The target is a bacterial 4Fe-4S ferredoxin iron-sulfur binding domain protein, with this sequence: MARYAMVIDTRKCIGCHSCTVACKVHNELPVEMIYNPVTTVGPTGVYPDVQMVHIPLLCMHCDNPPCVDGCPTCASQRREKDGIVFVEDSKCVGCLACVMACPYGARYKNHATGAVQKCDFCKDRVDIGLKPHCVNTCHQKARIFGDLDDETSDVHKLVNGENACRLLGELGTDPYVFYIYGLEVKNP

The starting design is a 64-residue minibinder: GSFLRELFGKDYLEARREFRRRAAELKRDGELSDFEIQVAFRRFVIYYQLRKRFPNFSFSDFRN

Modelled complex:
Amino acid sequence: MARYAMVIDTRKCIGCHSCTVACKVHNELPVEMIYNPVTTVGPTGVYPDVQMVHIPLLCMHCDNPPCVDGCPTCASQRREKDGIVFVEDSKCVGCLACVMACPYGARYKNHATGAVQKCDFCKDRVDIGLKPHCVNTCHQKARIFGDLDDETSDVHKLVNGENACRLLGELGTDPYVFYIYGLEVKNP
Amino acid sequence: GSFLRELFGKDYLEARREFRRRAAELKRDGELSDFEIQVAFRRFVIYYQLRKRFPNFSFSDFRN
């Protein structure tokens, strides 16, 4: 049993979109579909402490996934062995309940197939001991992937080191993609 | 994104409901594509995350 997680260190991300491209190529996504977008904000802060912030998003692979709970055909599934959330395409009827339920906007209708699709943590690679393409392509090493239950893993150390937080954690989805932001200026 | 500014001050769930209603109207009227709605929703998610850390953060701070 494992629990796969990703930590995104926004302090290291330069907004190059290599993760976006690697994900599109691997998943053969149509031009308009993006599993791994990078959003840039800024400048933020108060001069002279201003910065551009780059925030990658993807499916959060939640432990309490509303997209799985609300799927009428059980096409949307969470793997018990490691927590990866995926869509079994042959069972999907395109009802879009999961698109509406996901608070992160991480699910997409493919108009050519009629099915919903999303990031699956590159499960085929993970199953043979490789890392997701978005992690592998990141030259800044802003994306860290591993088994959170492995006490020797970098993700375990980062998540338990008090610097990582969940995206909209108060919503109760229990996401397993964590973010590290820069230190806050206490009185901006 | 001017309609995103109308969401300021609402809690996330209320704002999400209004986002979806307004986005559907704009799509029906031909003013927004599915891709533009995706971009707007990403900004919406990030706004609710970042306002906890940056009290002066606004939708005009988005660059893409």

All structures and effects described here come from computation, not experiment.

The binder lays its third helix across the target, from Glu32 and His111 at one end to a largely hydrophobic patch around Ile55, Leu167 and Tyr181 at the other. Its second helix rests by the target's Met100 and Pro103, and its tail runs along the target's Val38 to Gly42, forming backbone hydrogen bonds. Each step applies mutations to the current lead, initially this design.

What does F35L+R63K do, given that Phe35 rests against the target's Glu32, while Arg63 hydrogen-bonds to the target's backbone at Thr40 and Gly42 and contacts its Met52?

Result: The predicted effect is strongly negative. Leu35 still meets Glu32, but Lys63 only grazes the target, and the binder's Gln49 loses a hydrogen bond to the target's Tyr181. Lysine may anchor the tail less well than arginine's broad guanidinium group.

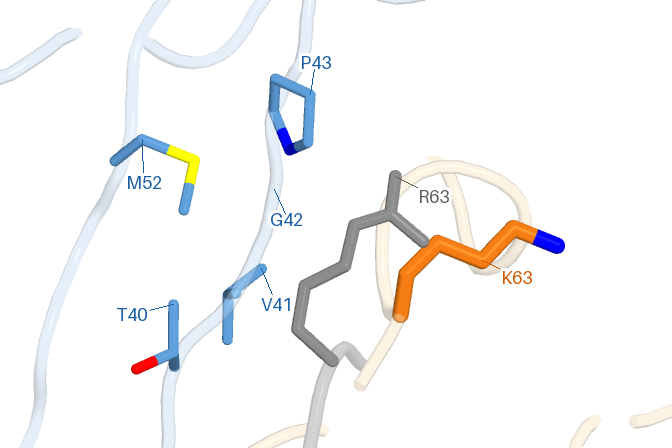
R63K beside the target's Thr40, Gly42 and Met52, with the old side chain gray, the new one orange and target residues blue. Dashes in these pictures mark polar contacts in a single prediction; only those that persist from model to model count as bonds in the text.

How does R16H+Q38E+R42Y+D61P fare? Arg16 skims the target's Met100 to Pro103, Gln38 contacts its Tyr108, Arg42 its Pro37 and Leu57, and Asp61 pairs backbones with its Gly42.

Result: Affinity is expected to fall sharply, and no reliable binding mode emerges. Proline lacks a backbone NH and could disturb the tail's pairing, though any of these mutations might be responsible.

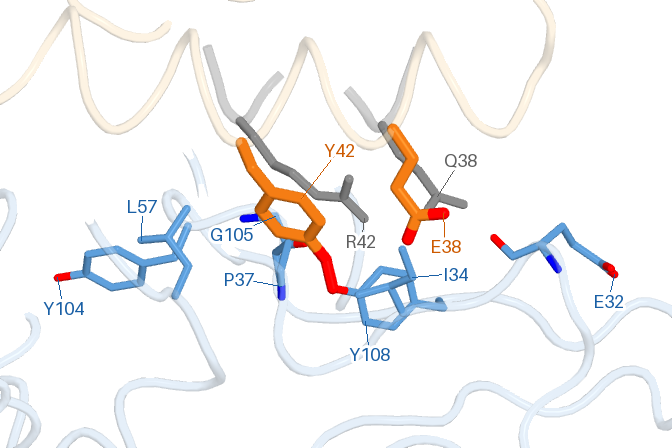
R42Y and Q38E near the target's Pro37, Leu57 and Tyr108.

What comes of F35A+F41M+R53A+D61A? Phe35 touches the target's Glu32, Phe41 covers its Pro103 to Gly105, Arg53 lies against its Cys165 and Tyr181, and Asp61 bonds to its Gly42.

Result: The predicted effect is very negative. Ala61 keeps the backbone bond, but Ala35 and Ala53 fall out of contact and Met41 hardly reaches its loop. Lost packing along the helix is the likely cost.

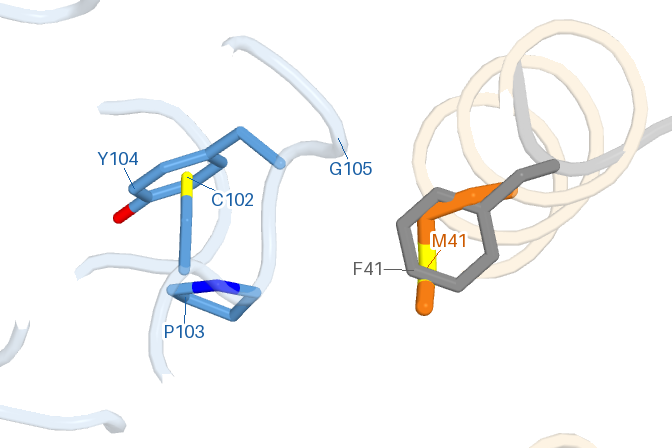
F41M at the target's Pro103, Tyr104 and Gly105.

Where does Q49K+L50K+D61E+N64T lead? Gln49 hydrogen-bonds to the target's Tyr181 and Leu168 backbone, and Leu50 sits among its Val41, Ile55 and Tyr181. Asp61 and Asn64 bond to the target's backbone at Gly42 and at Val38 and Thr40, respectively.

Result: This step is expected to reduce affinity greatly, and the binder cannot be placed with confidence. Burying two lysines in a hydrophobic patch is a plausible cause.

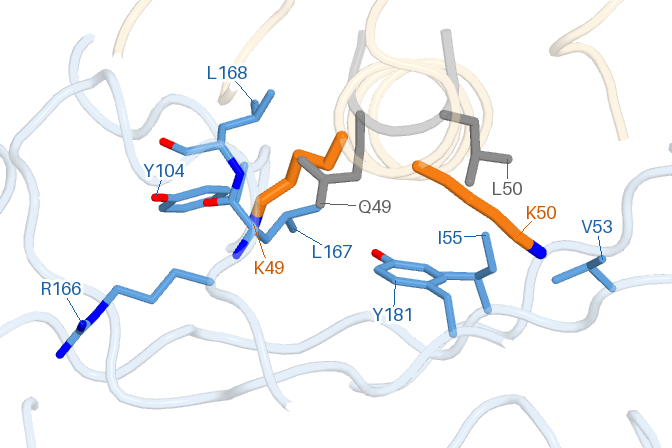
Q49K and L50K, overlaid on the earlier pose, near the target's Ile55, Leu167 and Tyr181.

What happens with I46W+F62I, when Ile46 nestles against the target's Thr39, Ile55 and Leu57, and Phe62 covers its Thr39 and Val41?

Result: The predicted effect is negative. Trp46 reaches additionally to the target's Leu167, Tyr179 and Tyr181, but the binder's Leu50 loses the target's Ile55, and Ile62 makes only glancing contact. The indole may crowd its neighbor while the tail loses packing.

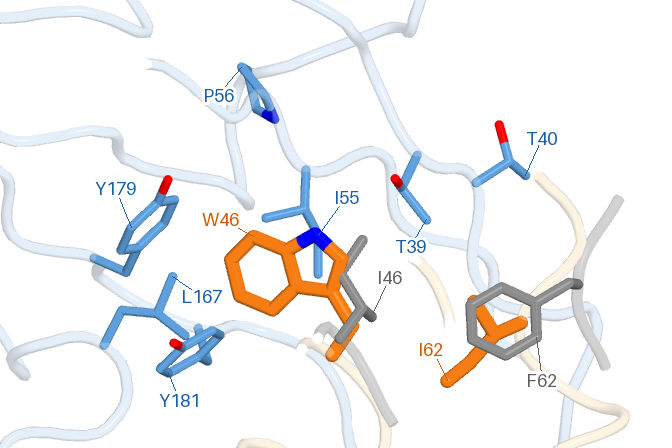
I46W and F62I with the target's Thr39, Ile55, Leu167 and Tyr181.

And I46V+R63L? This shortens the side chain facing the target's Thr39, Ile55 and Leu57, and replaces the arginine beside its Thr40, Gly42 and Met52.

Result: Reduced affinity is expected. Val46 keeps isoleucine's partners, whereas Leu63 loses its hold and the binder's Asp61 no longer bonds to the target's Gly42. That points to the tail as the likelier problem.

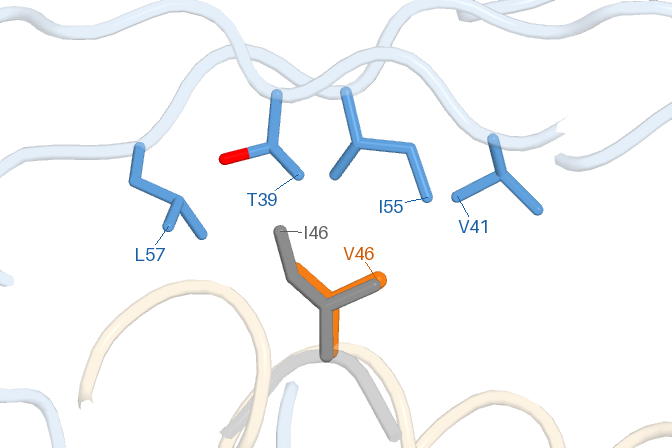
I46V among the target's Thr39, Ile55 and Leu57.

What about R53H+P55V, where Arg53 contacts the target's Cys165 and Tyr181, and Pro55 is a loop residue with no lasting target contact?

Result: The predicted effect is negative. His53 retains both partners and Val55 brushes the target's Lys186, but the binder's Arg63 loses its backbone bond to the target's Thr40. Removing a rigid proline may loosen the tail.

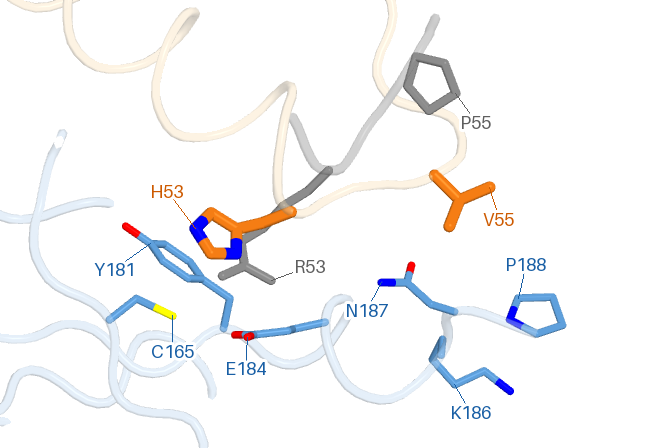
R53H and P55V near the target's Cys165, Tyr181 and Lys186.

How does Q38H+R42H+R53F+F54M compare? Gln38 meets the target's Tyr108, Arg42 its Pro37 and Leu57, and Arg53 its Cys165 and Tyr181, while Phe54 lightly touches its Thr44 and Glu184.

Result: This step is expected to enhance affinity, and all four mutations pass into the current lead. His38 stays on Tyr108, and His42 keeps arginine's partners while adding a hydrogen bond to the target's Gly105 backbone. Phe53 rests on the target's Tyr181 and Val185, and Met54 settles on its Thr44. Rings may suit these largely nonpolar surfaces better than charged arginines, but no single mutation can be credited.

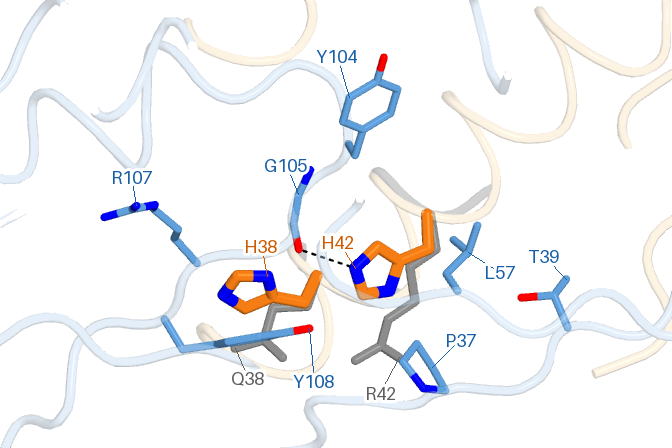
R42H and Q38H beside the target's Pro37, Gly105 and Tyr108.

What follows from R20Y+K27R+F41Y+F53W? Arg20 hydrogen-bonds to the target's backbone at Met100 and Cys102, and Lys27 has no steady partner. Phe41 covers the target's Pro103 to Gly105, and Phe53 its Tyr181 and Val185.

Result: A large drop in affinity is predicted. Tyr41 gains a bond to the Pro103 backbone, but Tyr20 loses arginine's hydrogen bonds. Trp53 spreads onto the target's Cys165 and Tyr179, possibly displacing the binder's Gln49 and Leu50, which lose interactions with Tyr181.

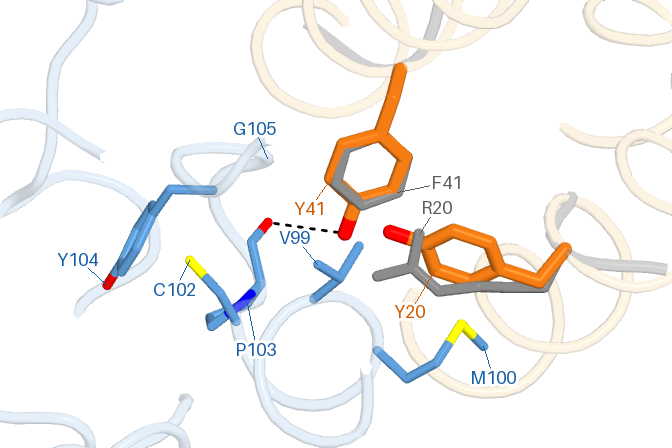
F41Y and R20Y along the target's Met100 to Gly105.

What is the effect of V45A+F62M, with Val45 tucked against the target's Tyr104 and Leu167, and Phe62 against its Thr39 and Val41?

Result: The predicted effect is strongly negative. Met62 keeps both partners, but Ala45 scarcely reaches the surface and the binder's Gln49 again loses its bond to the target's Tyr181. Alanine probably leaves a gap in the middle of the interface.

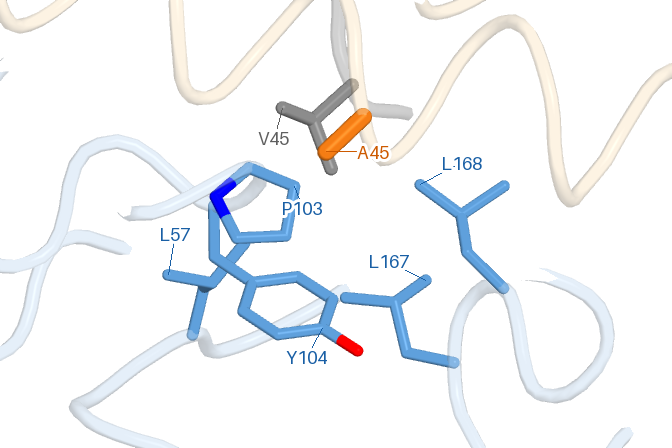
V45A facing the target's Tyr104, Leu167 and Leu168.

How does I46V+Y48D turn out? Ile46 contacts the target's Thr39, Ile55 and Leu57, while Tyr48 just brushes its Leu168.

Result: Affinity is expected to drop steeply, with no dependable placement of the binder. Since Val46 kept its contacts earlier, suspicion falls on Asp48, which puts a charge near a leucine and favors helices poorly.

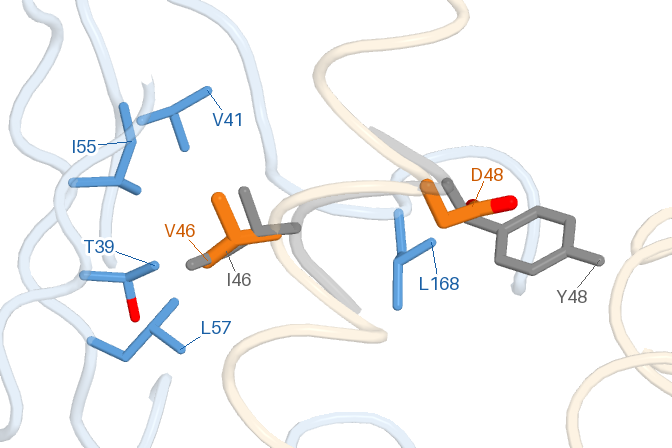
I46V and Y48D near the target's Ile55, Leu57 and Leu168.

What does D34N+F41W+L50F+F62V bring? Asp34 hydrogen-bonds to the target's His111, Phe41 covers its Pro103 to Gly105, Leu50 meets its Val41, Ile55 and Tyr181, and Phe62 its Thr39 and Val41.

Result: The predicted effect is negative. Asn34 and Phe50 preserve their contacts. Trp41 bonds to the Pro103 backbone but packs only against Gly105, and Val62 hardly reaches the strand. Tryptophan may be too large for its site, and valine too short.

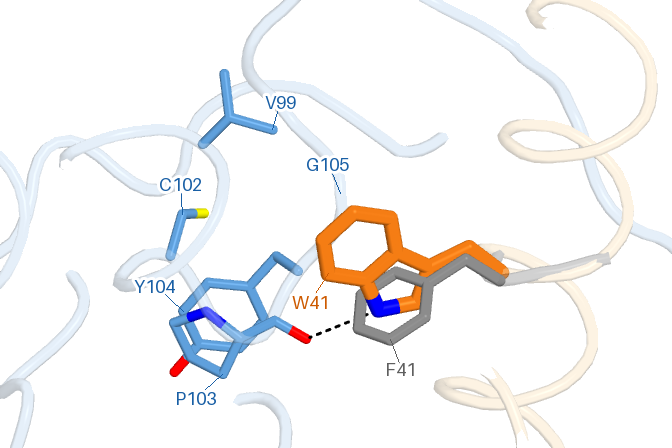
F41W against the target's Pro103, Tyr104 and Gly105.

What happens with F41H+I46V, which changes the ring over the target's Pro103 to Gly105 and trims the side chain against its Thr39, Ile55 and Leu57?

Result: The predicted effect is positive, and both mutations join the current lead. His41 hydrogen-bonds to the Pro103 backbone, which the binder's Tyr12 releases, and still lies against Tyr104 and Gly105. Val46 keeps its partners, and the binder's Val45 now reaches the target's Leu168. Tyrosine and tryptophan at 41 also bonded to Pro103, so the benefit may lie in compact side chains letting the helix settle.

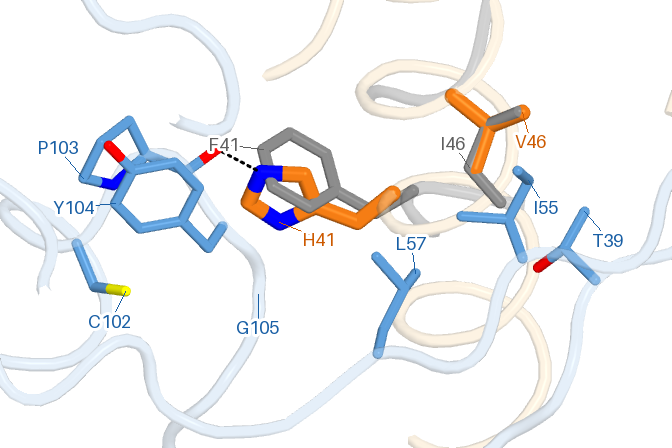
F41H and I46V with the target's Pro103, Tyr104, Ile55 and Leu57.

Where does Y12F+R16I+L50Q+D61L take the design? Tyr12 contacts the target's Leu168 and Leu171, and Arg16 its Pro103 and Ala101 backbone. Leu50 sits against the target's Val41, Ile55 and Tyr181, and Asp61 bonds to its Gly42.

Result: Much weaker binding is expected, and the binder shifts position. Phe12 stays in contact, but Ile16 and Leu61 disengage, and the salt bridge from the binder's Lys52 to the target's Glu170 breaks. Gln50 only skims its hydrophobic site, probably being too polar for it.

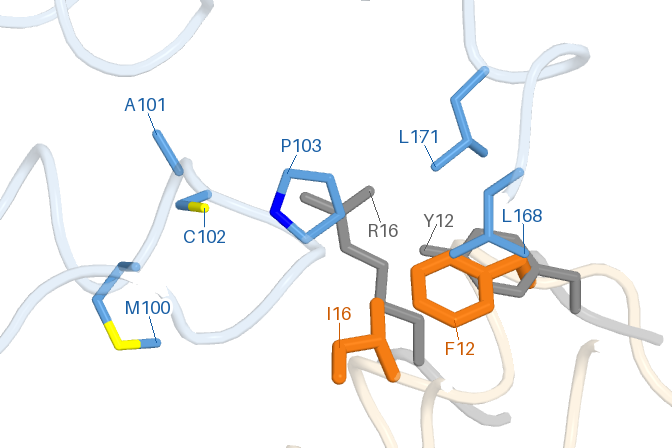
Y12F and R16I near the target's Ala101, Pro103, Leu168 and Leu171.

What of R20L+Q49F+R63Y+N64Y? Arg20 touches the target's Met100, and Gln49 hydrogen-bonds to its Leu168 and Tyr181. Arg63 and Asn64 fasten the tail to the target's Val38, Thr40 and Gly42.

Result: The predicted effect is heavily negative. Leu20 still touches Met100, and Phe49 meets the target's Cys165, Leu167 and Tyr179 but cannot replace glutamine's hydrogen bonds. Tyr63 loses the Gly42 bond and Tyr64 comes away. Packing apparently does not repay the lost polar anchors.

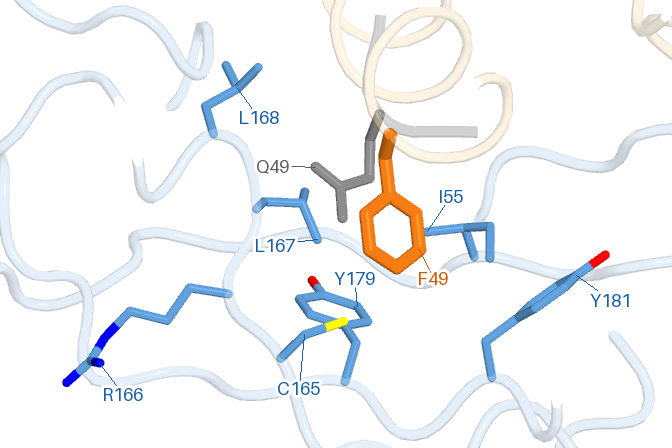
Q49F among the target's Leu167, Leu168, Tyr179 and Tyr181.

How does D34N+F62S perform, given Asp34's hydrogen bond to the target's His111 and Phe62's contact with its Thr39 and Val41?

Result: It is expected to reduce affinity greatly. Asn34 keeps the bond, while Ser62 has no lasting contact. Small, polar serine likely leaves the strand uncovered, though the lost charge at 34 could also matter.

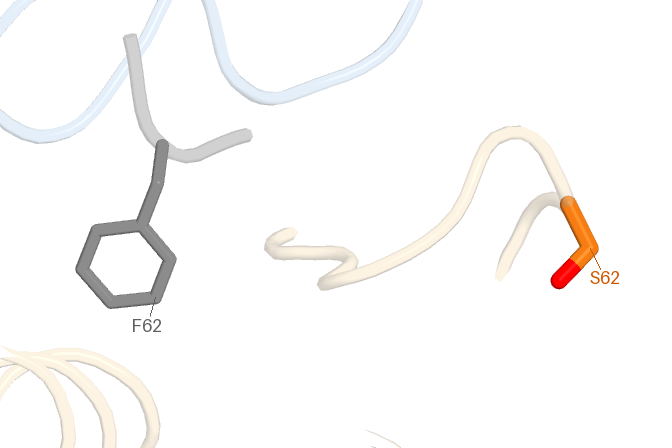
F62S, with the old binder overlaid on the new pose and no target residue near enough to draw.

What does Y48N+D61N change, when Tyr48 merely grazes the target's Leu168 and Asp61 pairs with its Gly42 through the backbone?

Result: The predicted effect is strongly negative. Both asparagines keep those contacts, so the mutated sites do not explain it, although the binder's Asn64 loses its bonds to the target's Val38 and Thr40. Tyr48 may support the binder's own fold.

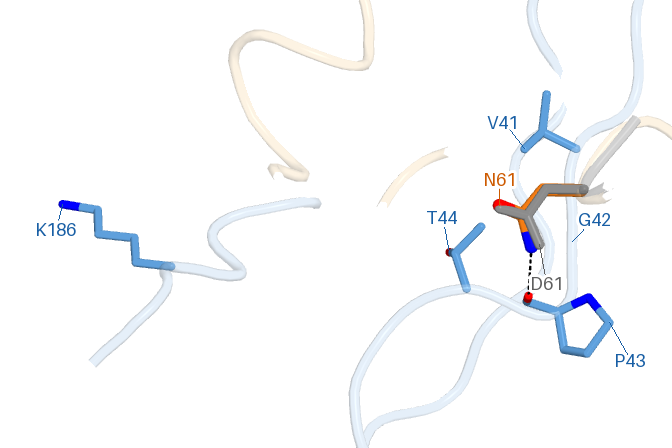
D61N beside the target's Val41, Gly42 and Thr44.

How does F35K+F53Y+F57Y+R63Q fare? Phe35 touches the target's Glu32, Phe53 its Tyr181, Phe57 its Val41, and Arg63 its Thr40, Gly42 and Met52.

Result: Lower affinity is predicted. Lys35 meets Glu32 without forming a salt bridge, both tyrosines keep the old partners, and Gln63 retains the hydrogen bonds but loses Met52. Such modest differences leave the cause uncertain.

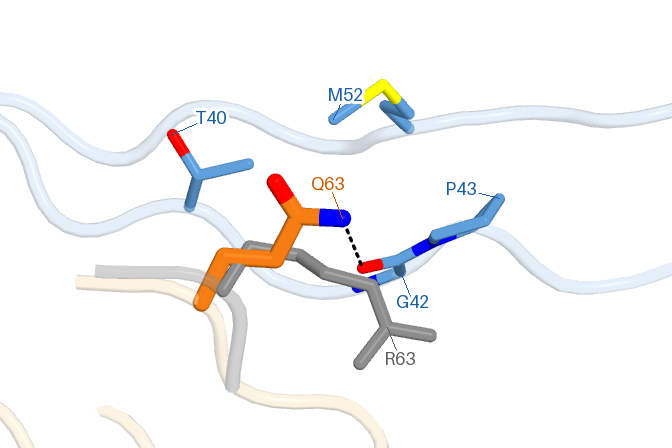
R63Q near the target's Thr40, Gly42 and Met52.

The best design overall carries Q38H+F41H+R42H+I46V+R53F+F54M. It has a confidently modelled interface and is predicted to bind better than the start: GSFLRELFGKDYLEARREFRRRAAELKRDGELSDFEIHVAHHRFVVYYQLRKFMPNFSFSDFRN

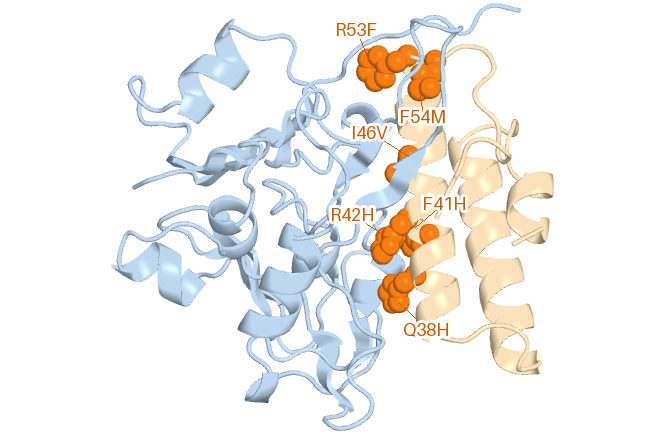
The final complex, with the target pale blue, the binder pale orange and side chains that differ from the start as orange spheres.

Because every step combined mutations, preferences at single positions remain inferences. Along the third helix, the predictions favor histidines at binder positions 38, 41 and 42, combining ring packing with hydrogen bonds to the target's backbone at Pro103 and Gly105. They favor modest hydrophobic residues, Val45, Val46 and Leu50, against the target's Ile55, Leu57 and Leu167, with Phe53 on its Tyr181 and Met54 on its Thr44. The binder's Gln49 supplies a polar anchor, and every variant that lost its bond to Tyr181 was predicted to be far worse.

At the edges, the predictions favor keeping the binder's Arg16 and Arg20 by the target's Met100 to Pro103, and its Asp61, Phe62, Arg63 and Asn64 along the target's Val38 to Gly42. They weigh against alanine at 45, charged or polar residues at 50, tryptophan at 41, 46 or 53, small side chains at 62, and aspartate or asparagine in place of Tyr48, even though that residue hardly meets the target.